The target is a helix-turn-helix transcriptional regulator from Pseudomonas.

Target sequence: MPAPHACRAPPPLGRGPVARVQALLADRLQDAPDLEEMAALVGVSRFHLLRAFQKETGLSPRQWAMQLRTCRARGLLRAGVPATDVAHALGFADQSHLNRHFRAAYGITPR

Starting nanobody, numbered sequentially along its chain: QVQLVESGGGLVQPGGSLRLSCAASGFTLGEYLTYWVRQAPGKGPEWLSHMSARRGRTKYTDSVKGRFTISRDNAKNTLYLQMNSLKPDDTAVYYCVAFDYETYGKPYWGQGTQVTVSS

Backbone model:
């Protein structure tokens, strides 16, 4: 289902604050910055960032980052990486957290 | 293009130590999830330890925790596995593996280095 493009952020060069936050989130999935930090880094208010992000992507930054984590998790699981290690590598709290989001995205649990 | 080359294997007595190296070329190692994996004869692969991209968080399987240490030198583009208190059960071919998160491309594997722990 997910194409390779669904597992990465758009290039940030020549783009506004939403694309810059997407690049930042993709770089820091394991230790994602909170909304206040992201807004400060791209030079806008929290409210402006959240509204712009929702308008352009249809998602909050947290939701968008979780979709990216889940997409990347699929690739690692396909390659044979143990699920507990995938959760650790991508910043899920544990394997159960990974399983819940994976099932929500793909309709099946990783095994 | 992309290449991983392991070195540092050999014959060692029980209780001894070895340091394995994995030199990467064609890509920046710190941008990838990296793993040490071993395969003993007649057994499936055992995923020993990984280091996450960028921040370098580590995780170890229980069988090597406390004895093995994964590390990365970004300036040398090299991944290491320090192996202490070696046991005969650690005898295997050791591989480093790098995963490209952003594509569904296959992982990159080195050719492996043999470690033999024997009296």
């Amino acid at each position: 289902m997910p194409a390779p493009h669904a597992c990465r952020a758009p290039p940030p060069l020549g783009r506004g604050p939403v694309a810059r936050v997407q690049a930042l989130l993709a770089d820091r999935l394991q230790d994602a910055p909170d909304l206040e930090e992201m807004a400060a880094l791209v030079g806008v208010s929290r409210f402006h960032l959240l509204r712009a992000f929702q308008k352009e992507t249809g998602l909050s930054p947290r939701q968008w980052a979780m979709q990216l984590r889940t997409c990347r998790a699929r690739g690692l699981l396909r390659a044979g990486v143990p699920a507990t290690d995938v959760a650790h590598a991508l910043g899920f709290a544990d394997q159960s957290h990974l399983n819940r989001h994976f099932r929500a995205a793909y309709g099946i649990t990783p095994r | 293009q992309v290449q991983l080359v392991e070195s540092g294997g050999g014959l060692v007595q029980p209780g001894g130590s070895l340091r394995l190296s994995c030199a990467a070329s064609g890509f920046t190692l710190g941008e990838y999830l990296t793993y040490w994996v071993r395969q003993a004869p007649g057994k499936g692969p055992e995923w020993l330890s990984h280091m996450s991209a960028r921040r370098g968080r580590t995780k170890y399987t229980d069988s090597v925790k406390g004895r093995f240490t994964i590390s990365r030198d970004n300036a040398k583009n090299t991944l290491y596995l320090q192996m202490n208190s070696l046991k005969p059960d650690d005898t295997a071919v050791y591989y480093c593996v790098a995963f490209d998160y952003e594509t569904y491309g296959k992982p990159y594997w080195g050719q492996g280095t043999q470690v033999t722990v024997s009296s």

All the structures and changes in binding described here were computed rather than measured.

## Mutant 1: Tyr101→Phe

In the nanobody's CDR3 loop, Tyr101 rested against the target's Arg72 and Leu90. Changing it to phenylalanine seemed inconsequential for predicted binding, so the starting design remained the current lead. Phe101 kept both contacts and also reached target Leu76. The ring apparently did the work here, with little help from the hydroxyl.

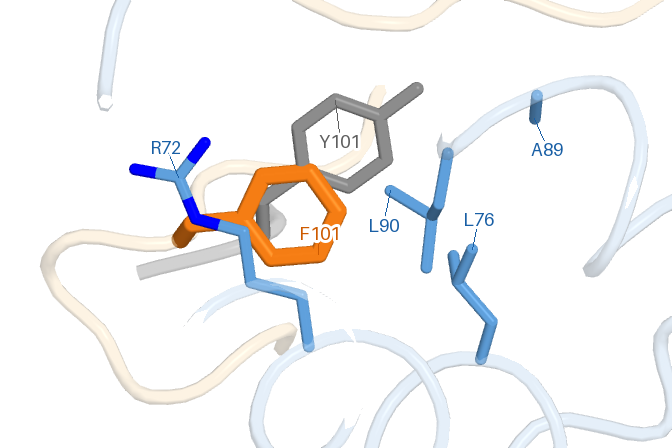
Tyr101→Phe, with the old side chain in gray, the new one in orange, and target Arg72, Leu76, Ala89 and Leu90 in blue. Each close-up shows one of several predicted models, with close polar atoms joined by dashes; the description keeps to bonds found in a majority of the models.

## Mutant 2: Arg57→Tyr

Arg57, in CDR2, touched the target's Gln30 and formed a salt bridge with its Asp31. The tyrosine variant was predicted to bind better and became the current lead. Tyr57 lay against both target residues and hydrogen-bonded to Asp31. In this setting, a rigid ring with a polar tip may have fitted the patch more snugly than a flexible, charged chain.

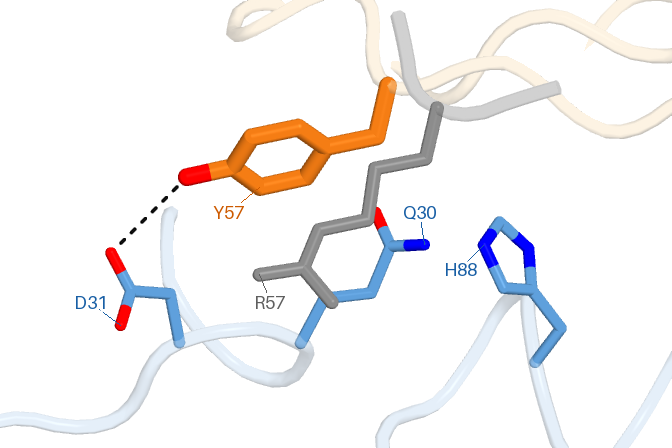
Arg57→Tyr beside target Gln30, Asp31 and His88.

## Mutant 3: Thr58→Tyr and Phe99→Leu

Thr58 in CDR2 only grazed target His88, while Phe99 in CDR3 covered target Leu76, Ala79 and Val81. The computed verdict on the pair was a loss, and both were dropped. The mutant could not be placed reliably on the target. Leucine may have covered the hydrophobic patch less fully, or tyrosine may have crowded CDR2, but the two effects could not be separated.

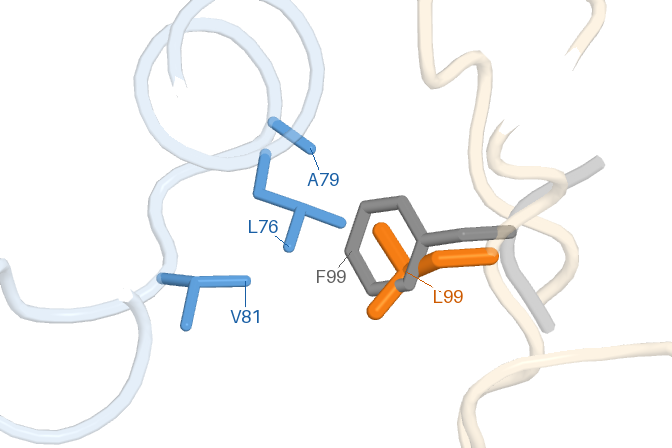
Phe99→Leu with target Leu76, Ala79 and Val81.

## Mutant 4: Pro107→Leu

Pro107, near the end of CDR3, made only glancing contact with target Ala79. Leucine here sharply weakened predicted affinity, and the current lead stood. No dependable bound structure emerged, and so slight a contact does not explain so large a loss. Proline restricts the backbone, so it may have been holding the loop in shape.

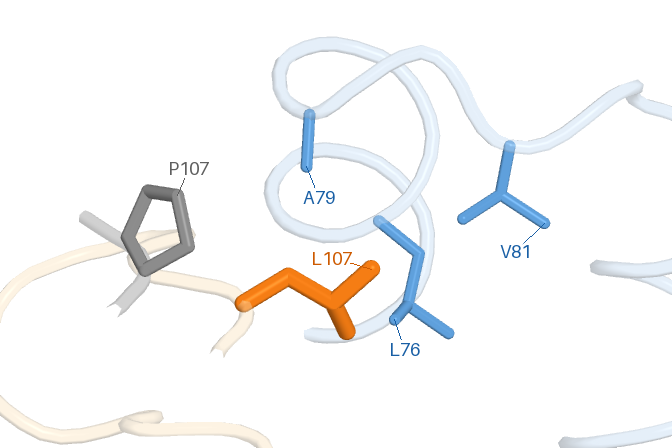
Pro107→Leu near target Leu76, Ala79 and Val81.

## Mutant 5: Arg55→Pro

Arg55 in CDR2 made a salt bridge with target Asp31, but also pressed against the similarly charged target Arg28. Placed in the current lead, proline seemed to make little difference to predicted binding and was not kept. Pro55 had no lasting contact with the target. Losing an attraction and a repulsion together may have roughly canceled out.

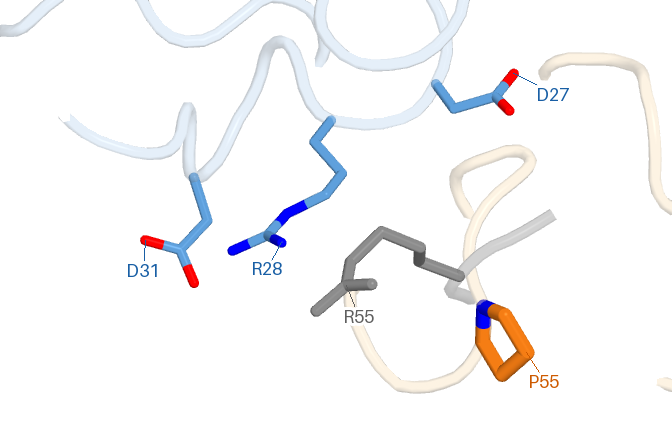
Arg55→Pro with target Asp27, Arg28 and Asp31.

## Mutant 6: Arg55→Thr and Lys59→Leu

These mutations removed two positive charges from CDR2. Arg55 sat by target Arg28 and Asp31, while Lys59 lay against target Asp85 and His88, forming a salt bridge with the aspartate. This variant was predicted to bind far worse and was discarded.

Its position on the target was uncertain. Since Arg55 had just proved replaceable, suspicion fell on the lost lysine salt bridge, although neither mutation was tried alone.

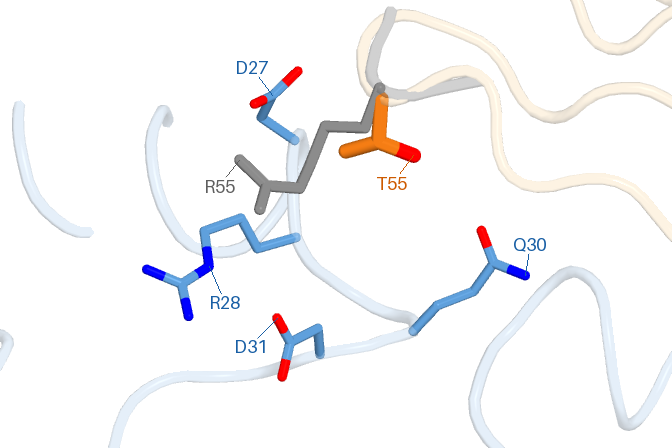
Arg55→Thr, with the mutant laid onto the earlier design's pose, near target Asp27, Arg28, Gln30 and Asp31.

## Mutant 7: Arg55→Gly and Tyr57→Arg

Both of these CDR2 residues engaged target Asp31, Arg55 through a salt bridge and Tyr57 through a hydrogen bond. The predicted verdict was neutral, leaving the current lead in place.

Gly55 made no consistent contact, while Arg57 touched target Gln30 and hydrogen-bonded to target His88. The binder's Tyr101 also picked up contact with target Leu90. These interactions may have made up for those lost at Asp31.

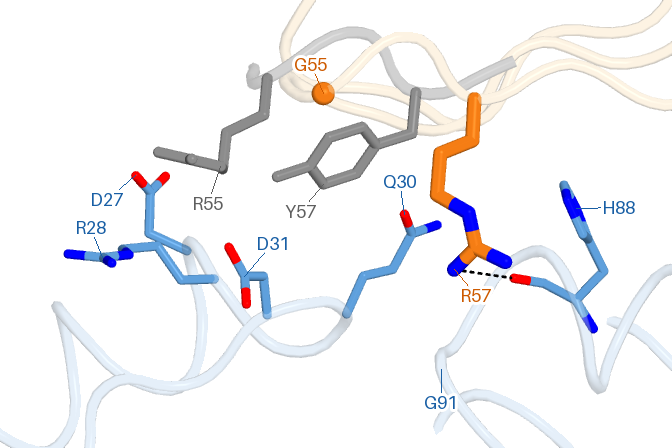
Arg55→Gly and Tyr57→Arg among target Asp27, Arg28, Gln30, Asp31 and His88.

## Mutant 8: Arg55→Tyr and Tyr57→Arg

The same two partners of target Asp31 changed again, this time with tyrosine at position 55, next to target Arg28. The pair greatly weakened predicted affinity and was set aside.

The mutant had no trustworthy bound arrangement, but it differed from the previous one only at position 55. With Arg57 present, a bulky ring there was perhaps harder to accommodate than glycine.

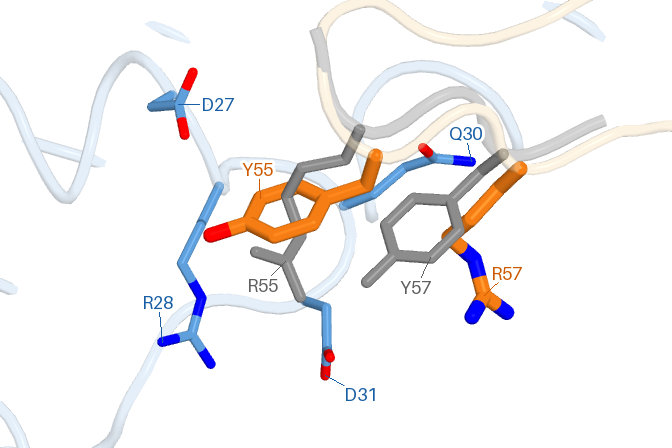
Arg55→Tyr and Tyr57→Arg beside target Asp27, Arg28, Gln30 and Asp31.

## Mutant 9: Ser52→Ile and Gly105→Val

Ser52 in CDR2 hydrogen-bonded to target Gln30, and Gly105 in CDR3 just brushed target Gly75. Together, the mutations appeared favorable to predicted binding, and this mutant became the current lead.

Ile52 nestled against target Gln30 and Ala89, and Val105 against target Gly75 and Leu76. Meanwhile, the binder's His50 and Tyr57 lost their packing with target Ala89 and Asp31, respectively. The two branched side chains probably buried more nonpolar surface, though neither could be credited alone.

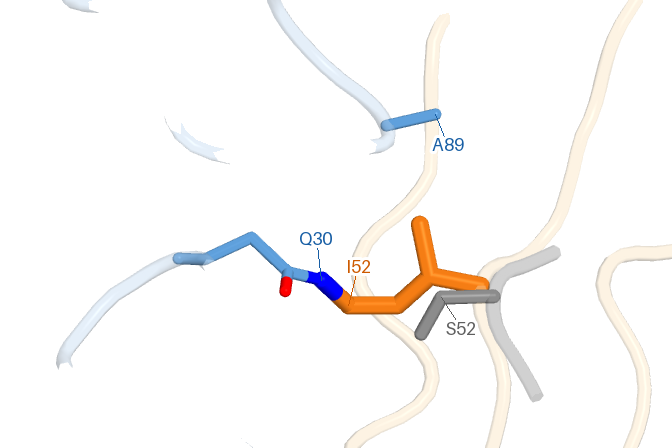
Ser52→Ile with target Gln30 and Ala89.

## Mutant 10: Leu33→Ile

Leu33, in CDR1, sat against target Leu76 and Ala89. For the isoleucine variant, modelled binding was far worse, so leucine stayed. No reliable structure was available to show why. The two residues are equal in size, but isoleucine branches closer to the backbone, which suggests that this site was sensitive to shape.

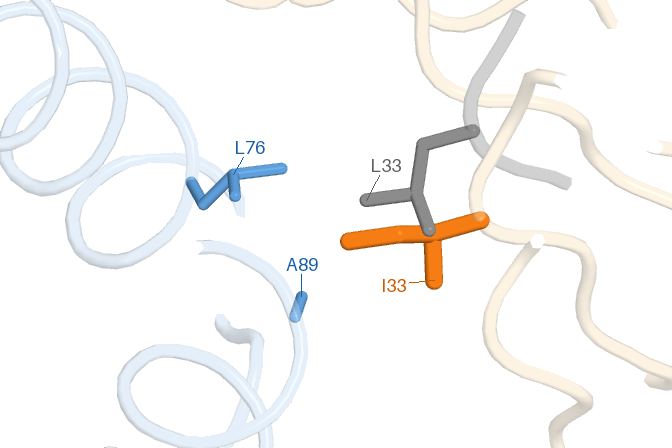
Leu33→Ile beside target Leu76 and Ala89.

## Mutant 11: Tyr35→Phe

Tyr35 in CDR1 leaned on target Val81 and Asp85, and its hydroxyl hydrogen-bonded to the aspartate. The computed verdict was a gain, making this mutant the current lead.

Phe35 kept both packing contacts, and the binder's His50 now hydrogen-bonded to Asp85. In CDR3, Tyr104 gained contact with target Leu76 and Leu90, while Tyr101 eased away from target Arg72. Losing the hydroxyl may have let the interface settle differently without leaving Asp85 short of a partner.

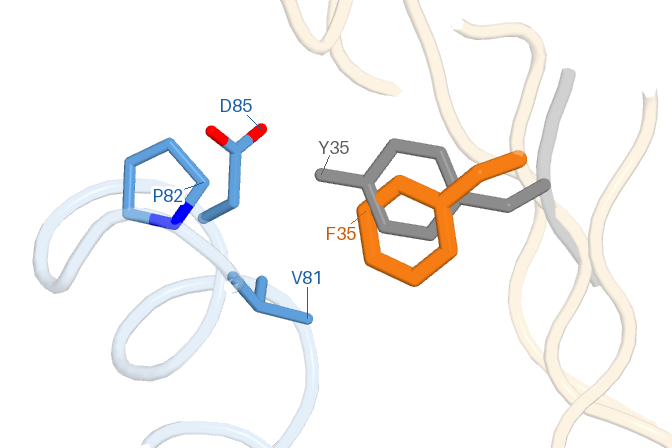
Tyr35→Phe with target Val81, Pro82 and Asp85.

## Mutant 12: Glu102→Asp

In the current lead, Glu102 of CDR3 formed a salt bridge with target Arg8. Shortening it to aspartate left predicted affinity about where it was, and glutamate was retained. Asp102 lost the bridge and only skimmed target Pro10. An ion pair with a loop near the target's N-terminus was probably worth little, perhaps because that loop is mobile.

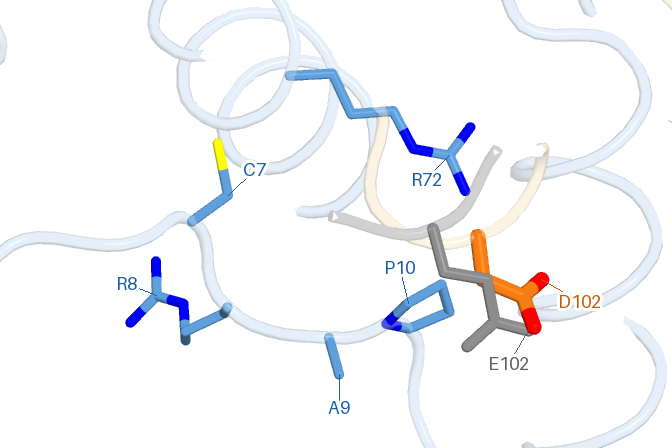
Glu102→Asp near target Cys7, Arg8, Ala9, Pro10 and Arg72.

## Mutant 13: Tyr57→Arg

Tyr57 in CDR2 now touched target Gln30 and hydrogen-bonded to target Asp31. Restoring the original arginine seemed inconsequential for predicted binding, so tyrosine stayed. Arg57 lay against Asp31 and formed a salt bridge with it, apparently an even trade. Tyrosine's earlier advantage may have depended on its surroundings, which had since changed.

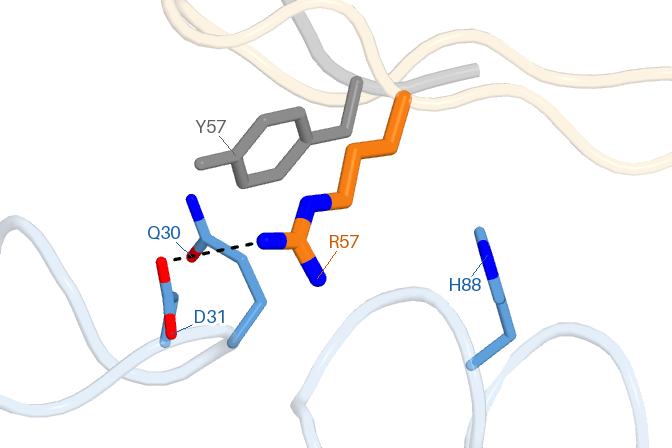
Tyr57→Arg beside target Gln30, Asp31 and His88.

## Mutant 14: Leu33→Tyr and Tyr57→Ser

Leu33 in CDR1 contacted target Leu76 and Ala89, while Tyr57 in CDR2 engaged target Gln30 and Asp31. The double variant was predicted to bind much worse and was dropped.

Tyr33 touched target Ala89 and Leu90 but not Leu76, and Ser57 scarcely reached target Gln30 and His88. The binder's Phe35 also lost contact with target Asp85, as did its Tyr104 with target Leu90. An oversized residue at one site, an undersized one at the other, or both could have unsettled the fit.

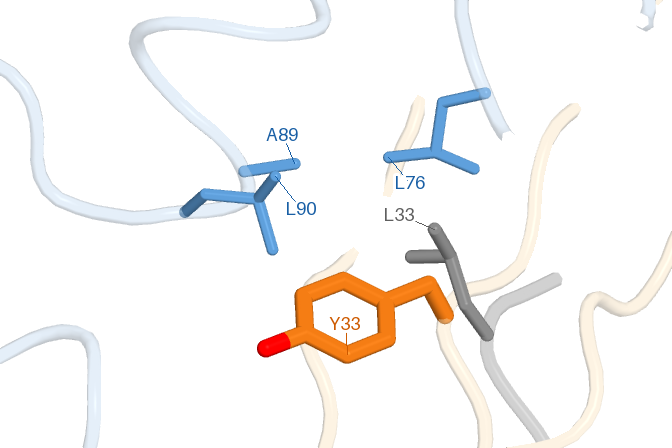
Leu33→Tyr with target Leu76, Ala89 and Leu90.

## Mutant 15: Tyr101→Phe and Tyr104→Asp

Within CDR3, Tyr101 by now only grazed target Ala26 and Arg72, while Tyr104 covered target Arg72, Leu76 and Leu90. The prediction for the pair came out as a gain, and both mutations entered the current lead.

Phe101 took over that patch, and Asp104 made no persistent target contact. The binder's Glu102 gained a backbone hydrogen bond with target Arg8, and its Val105 settled back against target Gly75 and Leu76. Phe101 alone had been neutral in the starting design, so the benefit may have come from removing a competing ring, though these mutations were not separated in this background.

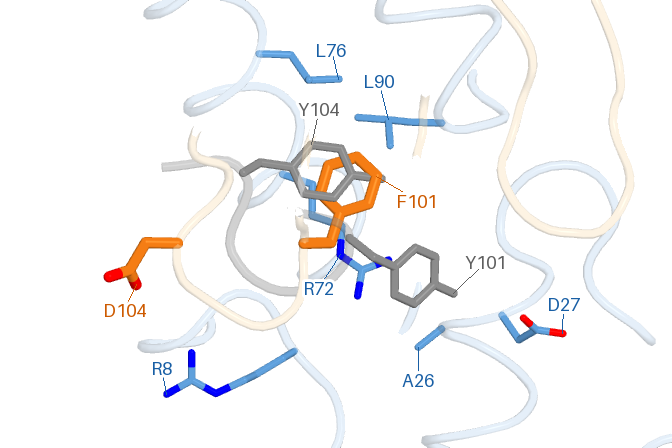
Tyr101→Phe and Tyr104→Asp among target Arg8, Ala26, Arg72, Leu76 and Leu90.

## Mutant 16: Leu33→Met

Leu33 in CDR1 still rested on target Leu76 and Ala89. Methionine weakened predicted affinity and was not adopted. Met33 touched the same residues, so the contacts alone did not explain the loss. Its flexible, unbranched chain may have matched the space less closely than leucine did.

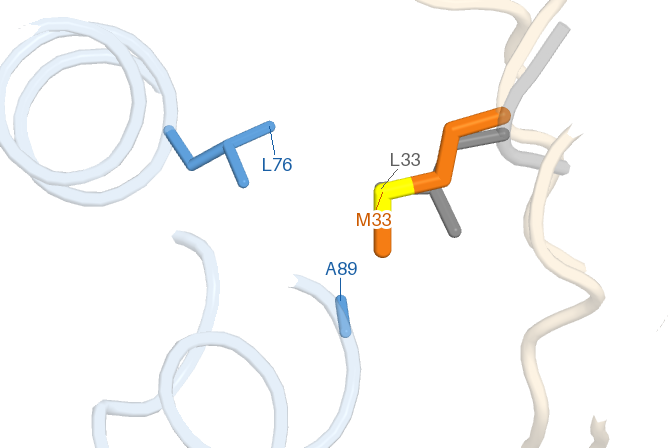
Leu33→Met beside target Leu76 and Ala89.

## Mutant 17: Lys59→Pro

Lys59 in CDR2 ran along target Thr84, Asp85 and His88, with a salt bridge to Asp85. Proline appeared strongly unfavorable to predicted binding, and the current lead was kept.

Pro59 touched only target His88. The binder's His50 lost its hydrogen bond to Asp85, its Tyr57 left target Gln30, and its Arg54 replaced Arg55 beside the positive target Arg28. The missing charge and a distorted CDR2 backbone could both have contributed.

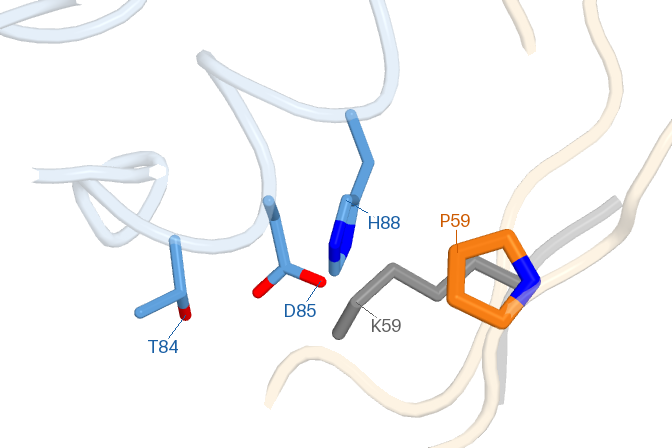
Lys59→Pro with target Thr84, Asp85 and His88.

## The final design

The best design carried Tyr35→Phe, Ser52→Ile, Arg57→Tyr, Tyr101→Phe, Tyr104→Asp and Gly105→Val. It was predicted to bind far better than the starting nanobody, and its interface was modelled with confidence.

Final sequence: QVQLVESGGGLVQPGGSLRLSCAASGFTLGEYLTFWVRQAPGKGPEWLSHMIARRGYTKYTDSVKGRFTISRDNAKNTLYLQMNSLKPDDTAVYYCVAFDFETDVKPYWGQGTQVTVSS

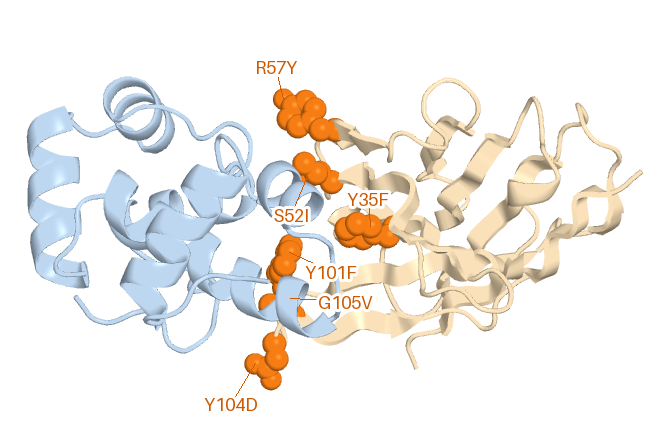
The whole final complex, with the target in pale blue, the binder in pale orange, and side chains that differ from the start as orange spheres.

## What this target wants from a binder

The predictions favored close hydrophobic coverage of the target's Leu76, Ala79, Val81, Ala89 and Leu90. The binder supplied it through Leu33, Phe35, Phe99 and Phe101, with framework Trp47 against target Gly80, Val81 and Pro82. Branched Ile52 and Val105 helped as a pair, as did Phe101 and Asp104.

Around that core, the favored design gave the target's acidic residues polar or positive partners. The binder's Lys59 and His50 met target Asp85, and its Arg54 met target Asp27. At binder position 57, tyrosine or arginine could engage target Asp31, with tyrosine doing at least as well. The salt bridges from binder positions 55 and 102 looked dispensable.

The predictions argued against replacing the binder's Leu33, even with isoleucine or methionine, and against leucine in place of Pro107. Both mutants lacking Lys59 fared very poorly, as did tyrosine at position 55 alongside Arg57. Shrinking Phe99 also looked risky, although it was tried only with a second mutation.